A binder for this site on a DUF3085 domain-containing protein from Streptomyces has to cope with mixed chemistry. The surface is largely helical and rich in acidic side chains, with aliphatic and aromatic residues scattered between them. Covering the nonpolar parts risks taking water away from carboxylates that then need another partner.

Target sequence: MTQNTGESYQLPDDSHLAQVLDRAEAPNAKADDVARIMCLLLAAEVRDILTGHEYPAPFDATGLELLCTAEGAVRTSGAYWTGDGTRREFEEAGAEYHLDAWACELDDTNRDTWSLLCELLSDDGATVRYRLDLTRAATL

Starting antibody Fv: VH: QVQLKQSGPGLVQPSQSLSITCTVSGFALRSHLFHWVRQSPGKGLEWLGVIVHGGITFYNTPFTSRLSINKDNSKSQVFFKMNSLQSNDTAIYYCARDGELGRRVMEYWGQGTLVTVSA VL: DILLTQSPVILSVSPGERVSFSCRASQSLGSYRHWYQQRTNGSPRLLIKYTDELESGIPSRFSGSGSGTDFTLSINSVESEDIADYYCQQTSSVTTTFGAGTKLELK

Predicted starting complex, target first:
């Protein structure tokens, strides 16, 4: 039932996520691996926020909005999409701060990797809006 | 063993700057987020700010104009600087390590640095 | 900011008694509720994270519970080493906040 009411995704436990983060922080980590790992950690953070750290609880998220500046800096907007395509804002104050810890590692050097997990939404010359596919991001 | 060691206590004159260094051992600095919290009789425990993995900082609103947090991953050091101190800034200042995944909990704390701002 | 109100200000108990510390938030927090112990001249020490998760190395006589706006720290049999101040914390928002504390003392 819960699988059919939302576009939830499966994630490794926190121990495995910590090991994956260690790989991204290694001195010889490749930019593409860092990008892919940060996308996984963004998907993990979305579940943490939406469940309030109650990981058995169901949640409904399929996409996360990313904002990319002309200079290539990436941030989150505080918005996400549910499985029915509805755009929502996180109710938790400061969700952007928790997500931006990972999003800030995305940039022009690894754009080819992280943008492949995204749908381009708009580009007004100053800001490019993307929708990160959270199901694909969660699959490392 | 995880340890956070802070530079020693300070006596600060009004309008001067405070600098505290938090030196960590037993883990890689870059793997964690670090918070600064102060404790005073008047306001209790008060969160000041955080530095995340990539070096981005977030400060509590009253401190945004005078607080700077930085780090040097190669030296295993987090740096706290606050300008324009006044007597109500007298407090014990702590650095604290967040969980590796940034799960919003302060797992380990430094020993604290007593900062006294003369009246 | 989210206001955390701790009660009572002081708990006076005899060794071996069960004691509970109360914290009330100005809004619902999810599981982002934590408890810290601070002994005289010491730093805060994490006891309970995410409402009810006992931190590694913390004695099992400590436990946490709560939902919505109300959460509780309990010690099922107080020992003399438990004399300290106890603080609740919320990390549901960017600006994390702490309660004013409850002092535990022995009669």
């Amino acid at each position: 039932m819960t699988q059919n009411t939302g576009e939830s995704y499966q994630l490794p436990d926190d121990s495995h996520l910590a090991q994956v983060l260690d790989r991204a922080e290694a001195p010889n980590a490749k930019a593409d691996d860092v990008a892919r790992i940060m996308c996984l950690l963004l998907a993990a953070e979305v579940r943490d926020i939406l469940t309030g750290h109650e990981y058995p609880a169901p949640f409904d998220a399929t996409g996360l909005e990313l904002l990319c500046t002309a200079e290539g800096a990436v941030r989150t907007s505080g918005a996400y999409w549910t499985g029915d395509g509805t755009r929502r804002e996180f109710e938790e104050a400061g969700a952007e701060y928790h997500l931006d810890a990972w999003a800030c590692e995305l940039d022009d050097t690894n754009r080819d990797t992280w943008s492949l997990l995204c749908e381009l939404l708009s580009d007004d010359g100053a800001t490019v809006r993307y929708r990160l596919d959270l199901t694909r991001a969660a699959t490392l | 063993q995880v340890q956070l060691k802070q530079s020693g206590p300070g006596l600060v004159q009004p309008s001067q700057s405070l600098s505290i260094t938090c030196t960590v051992s037993g883990f890689a600095l870059r793997s964690h987020l670090f918070h600064w919290v102060r404790q005073s009789p008047g306001k209790g425990l008060e969160w000041l700010g955080v530095i995340v993995h990539g070096g981005i900082t977030f400060y509590n609103t009253p401190f945004t104009s005078r607080l700077s947090i930085n780090k040097d991953n190669s030296k295993s050091q987090v740096f706290f600087k606050m300008n324009s101190l006044q007597s109500n800034d007298t407090a014990i200042y702590y650095c604290a390590r967040d969980g590796e995944l940034g799960r919003r909990v302060m797992e380990y704390w430094g020993q604290g640095t007593l900062v006294t701002v003369s009246a | 900011d989210i206001l955390l109100t701790q009660s009572p200000v002081i708990l006076s108990v005899s060794p071996g008694e069960r004691v509970s510390f109360s914290c009330r938030a100005s809004q619902s927090l999810g599981s982002y509720r934590h408890w810290y112990q601070q002994r005289t001249n010491g730093s805060p020490r994490l006891l309970i994270k995410y409402t009810d998760e006992l931190e590694s190395g913390i004695p099992s006589r400590f436990s946490g519970s709560g939902s919505g706006t109300d959460f509780t720290l309990s010690i099922n049999s107080v020992e003399s080493e438990d004399i300290a101040d106890y603080y609740c914390q919320q990390t549901s928002s960017v600006t994390t906040t702490f309660g004013a504390g409850t002092k535990l003392e022995l009669k």

HC and LC mark the heavy and light chains, each numbered sequentially rather than by an antibody scheme. All structures and outcomes here are computed, not measured. Each round edits the best design so far, which I call the template.

Round 1 is HC L33I, in CDR-H1, and once it is in the sequence, affinity is predicted to be higher. The leucine only grazes target Y97, and the isoleucine only grazes target A101, so its own contacts explain little. Nearby, HC H53 gains packing and a backbone hydrogen bond at target A101, although HC R30 leaves target E25 and HC R104 loses its salt bridge to target E92. The β-branched side chain may help by settling the neighboring loops. HC L33I joins the template.

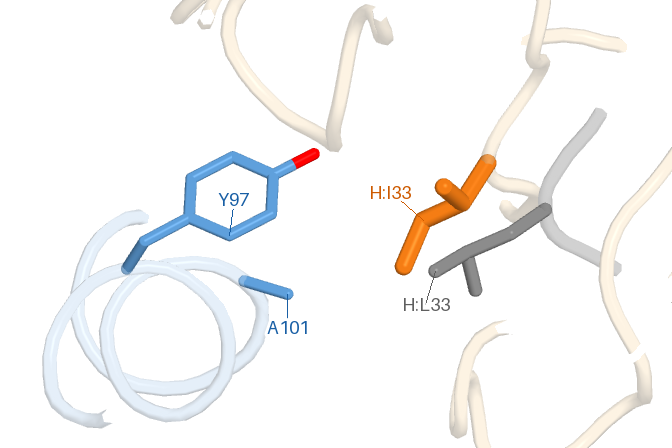
HC L33I near target Y97 and A101, with the old side chain gray, the new one orange and target residues blue. Only one of the repeated predictions is pictured each time, with dashes for its possible hydrogen bonds; the text goes by what most predictions agree on, which may be fewer bonds.

Scoring round 2, HC H53T + HC R103Q + LC S31A, suggests poorer binding. The threonine keeps the hydrogen bond to the target A101 backbone but gives up packing on target A101 and W102. The LC alanine makes the same contacts as the serine. In CDR-H3, neutral glutamine finds no steady partner where arginine formed salt bridges with target D14, E45 and D48. That lost charge is my main suspect, though the edits are not separated. The template stays.

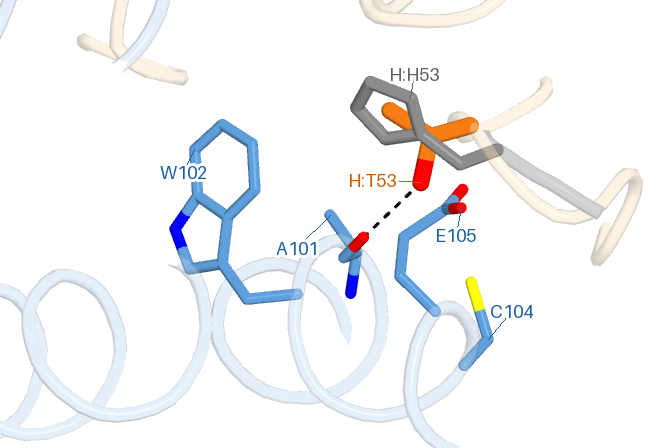
HC H53T beside target A101, W102, C104 and E105.

Round 3 changes the binder by HC V50W + HC L101I + HC R103N, and the predicted outcome is a steep decline. The complex cannot be modelled reliably, so there are no new contacts to read. In the template, HC V50 rests on target Y97, HC L101 lies against target D14 and L17, and HC R103 serves the acidic cluster. Tryptophan may be too bulky and asparagine lacks the charge, but neither explanation can be checked. None of these edits is kept.

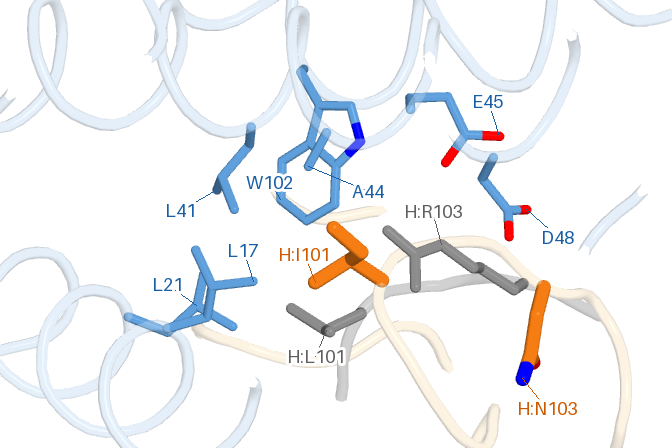
HC L101I + HC R103N, with target L17, L21, E45, D48 and W102 among the residues drawn.

In round 4, predicted affinity for the HC G102T variant goes down. The CDR-H3 glycine makes a backbone hydrogen bond to target H98, whereas threonine touches target H53 instead. HC R103 also loses its salt bridge to target D14, and some CDR-H2 packing is rearranged. Glycine allows backbone angles that threonine resists, so the loop probably sits differently. The template keeps its glycine.

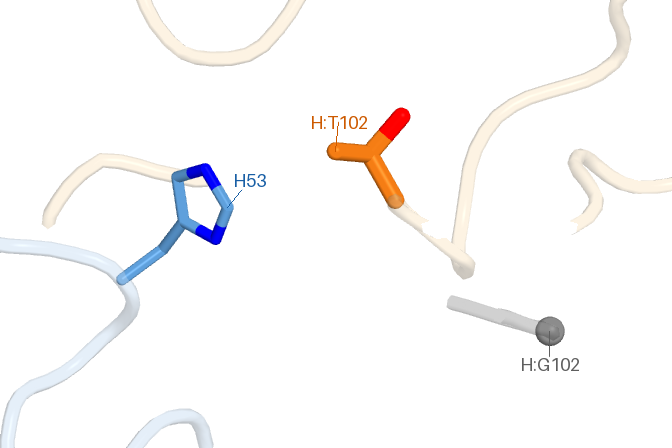
HC G102T near target H53, with the old binder laid onto the new pose.

Round 5 computes HC S31F against the template, and the result is positive for binding. The CDR-H1 serine touches only target E25. Phenylalanine reaches target L21, A24, E25, M38 and E105, a patch where nonpolar side chains and presumably the carbon stems of the glutamates can cradle a ring. Covering it seems to outweigh the loss of the hydrogen bond from HC H53 to target A101. HC S31F is carried forward.

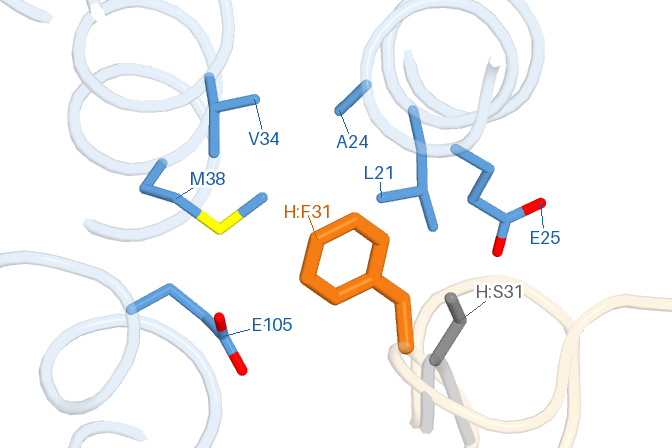
HC S31F among target L21, A24, E25, V34, M38 and E105.

Once round 6 puts HC F58E + HC R103E + HC R104F in the sequence, affinity is expected to be much lower. HC E58 still touches target Y97. HC F104 packs against target Y97 and H98, but lacks the arginine's salt bridge to target E92 and hydrogen bond to target H98. HC E103 makes no lasting contact. Together the edits remove positive charge and add negative charge opposite an acidic surface, which is the likely trouble. The template is unchanged.

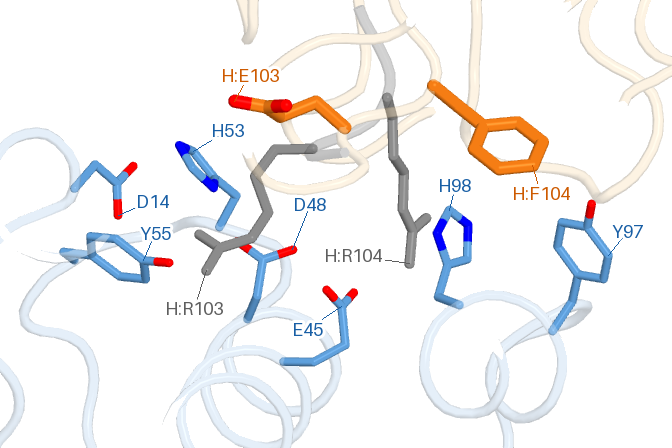
HC R103E + HC R104F, with target D14, E45, D48, Y97 and H98.

Scoring HC H53L in round 7 suggests essentially unchanged binding. Leucine covers target A101 and W102 as histidine does, and also reaches target E105. This CDR-H2 position apparently can do its job without a ring or polar atoms. With no clear gain, histidine stays.

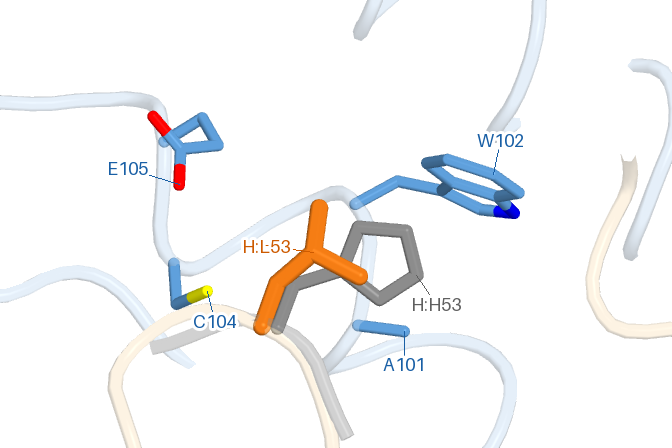
HC H53L beside target A101, W102, C104 and E105.

The change in round 8 is HC D98E + LC V94L + LC T96L, and the modelled outcome is an improvement. HC D98 has no steady partner, while glutamate, one methylene longer, hydrogen-bonds to target Y97 and H98. In CDR-L3, LC L94 keeps the valine's packing on target G94 and Y97 and adds a backbone-to-backbone hydrogen bond with target A93. LC L96 just brushes target Y97, and HC H35 now packs on that ring too. Enclosing the tyrosine more fully is a plausible reason, but no single edit can claim the credit. All three enter the template.

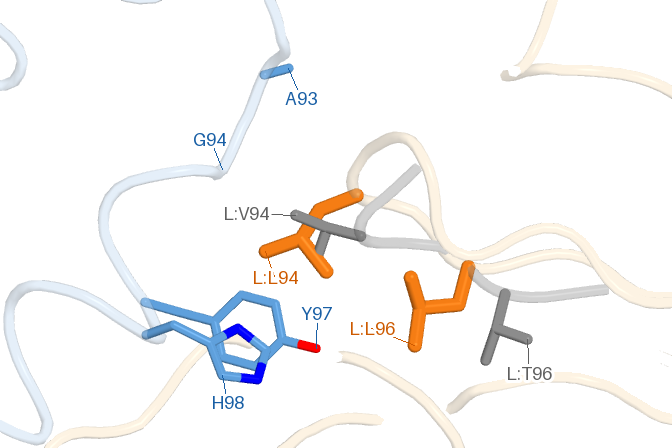
LC V94L + LC T96L near target A93, G94, Y97 and H98.

For round 9, HC E98N + HC L101F + HC R103K, predicted affinity drops sharply. Asparagine loses the hydrogen bonds to target Y97 and H98. Phenylalanine keeps target L17 and A18 while trading D14 for L21. Lysine retains the positive charge but pairs only with target D14, leaving E45 and D48. Arginine's broad guanidinium group is probably better at spanning several carboxylates, though the loss at HC 98 may matter as well. These edits are dropped.

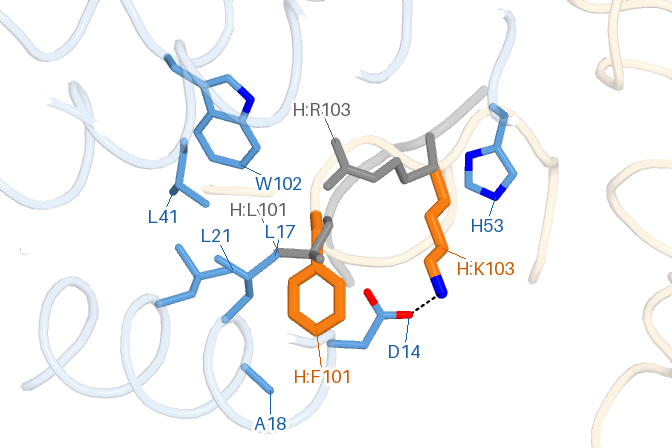
HC L101F + HC R103K, with target D14, L17, A18 and L21.

Round 10 computes HC F31Y + LC Y32F + LC Y50T against the template, and the result is strongly negative for binding. HC Y31 holds most of the phenylalanine's patch but loses target L21. LC F32 still packs on target G52 and H53, yet the tyrosine's hydrogen bonds to the side chain and backbone of target D48 are gone. LC T50 hardly reaches target H53. New CDR-H3 contacts, including a salt bridge from HC R104 to target E45, evidently fail to compensate, and the template stands.

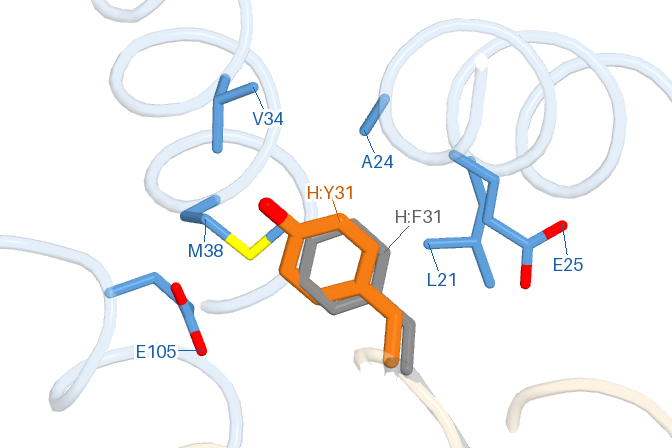
HC F31Y among target L21, A24, E25, V34, M38 and E105.

With HC H53F in the sequence for round 11, affinity is predicted to be about the same. Phenylalanine packs on target A101 and W102, just as histidine and leucine do. Moderate bulk seems sufficient here, so histidine remains.

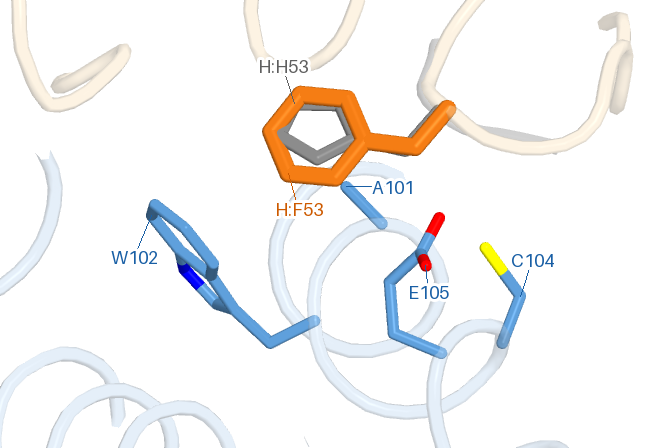
HC H53F beside target A101, W102, C104 and E105.

Scoring round 12, HC F58L, suggests binding much like the template's. Both side chains rest on target Y97, so this CDR-H2 contact does not appear to depend on aromatic stacking. The phenylalanine is retained.

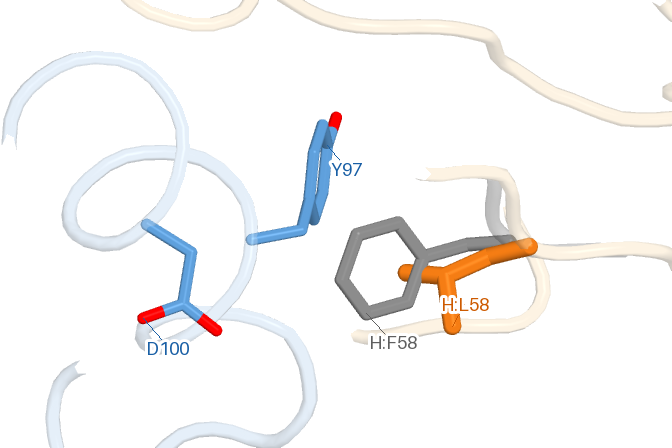
HC F58L near target Y97 and D100.

Round 13 brings HC F31N + HC V52P + HC G102T, and the predicted outcome is a large decline. Asparagine abandons the phenylalanine's patch, barely reaching target E105. Proline keeps target Y97 but loses A101, and HC I56 comes away from target R75 and C104. Neither glycine nor threonine has a steady contact at HC 102 in this comparison. The emptied patch and the threonine, unfavorable alone in round 4, probably both contribute. Nothing is carried forward.

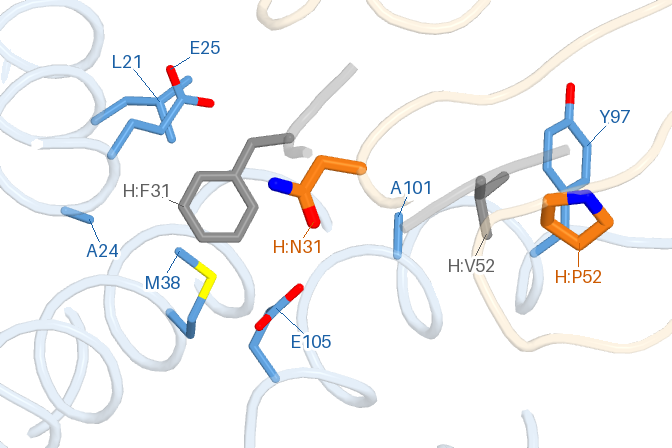
HC F31N + HC V52P, with target L21, A24, E25, M38, Y97, A101 and E105.

In round 14, predicted affinity for HC I33G goes down. Isoleucine by now packs on target A101, and glycine has no side chain to offer. HC H35 also loses target Y97, and HC I56 loses target R75. As in round 1, this position seems to influence how its neighbors sit. Isoleucine stays.

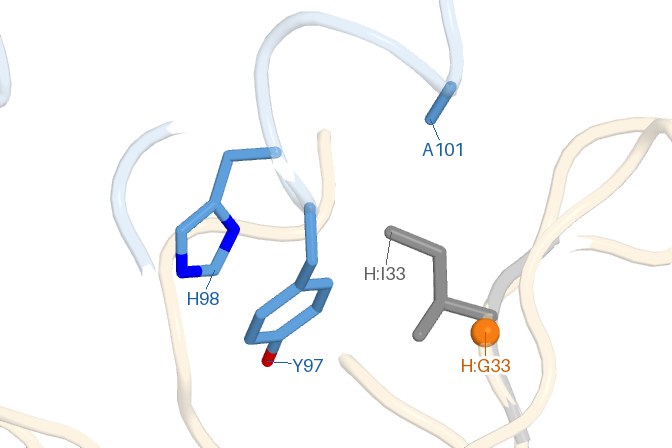
HC I33G near target Y97, H98 and A101.

The best design overall is the template from round 8, carrying HC S31F + HC L33I + HC D98E + LC V94L + LC T96L. Its interface is modelled with confidence, and it is predicted to bind far better than the start.

Final Fv: VH: QVQLKQSGPGLVQPSQSLSITCTVSGFALRFHIFHWVRQSPGKGLEWLGVIVHGGITFYNTPFTSRLSINKDNSKSQVFFKMNSLQSNDTAIYYCAREGELGRRVMEYWGQGTLVTVSA VL: DILLTQSPVILSVSPGERVSFSCRASQSLGSYRHWYQQRTNGSPRLLIKYTDELESGIPSRFSGSGSGTDFTLSINSVESEDIADYYCQQTSSLTLTFGAGTKLELK

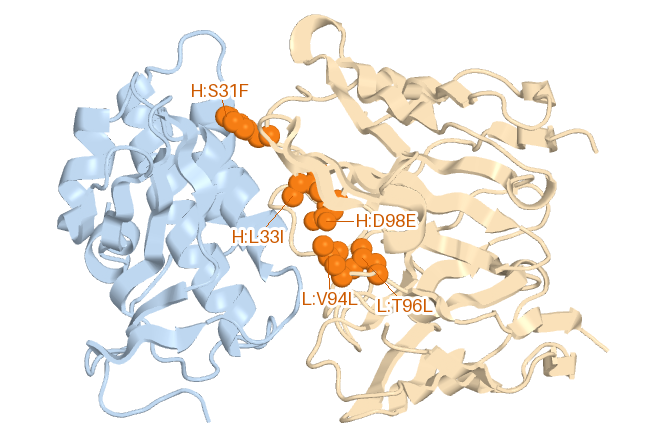
The whole final complex, with the target pale blue, the binder pale orange and side chains that differ from the start as orange spheres.

So what does this target want? From single edits, the predictions favor phenylalanine at HC 31 for the patch around target L21 and M38, isoleucine at HC 33 beside target A101, and glycine over threonine at HC 102. HC 53 accepts histidine, leucine or phenylalanine, and HC 58 accepts phenylalanine or leucine.

From grouped edits, and so less firmly, they favor glutamate at HC 98 for target Y97 and H98, with leucines at LC 94 and 96 beside the same tyrosine. They also favor keeping arginine at HC 103 for target D14, E45 and D48, and tyrosine at LC 32 for target D48. Every design that replaces HC R103 is predicted to bind worse, although it is never replaced alone. The changes to avoid, on these predictions, are stripping positive charge from CDR-H3, removing the hydrogen bonds to target D48, and shrinking HC 31 or 33.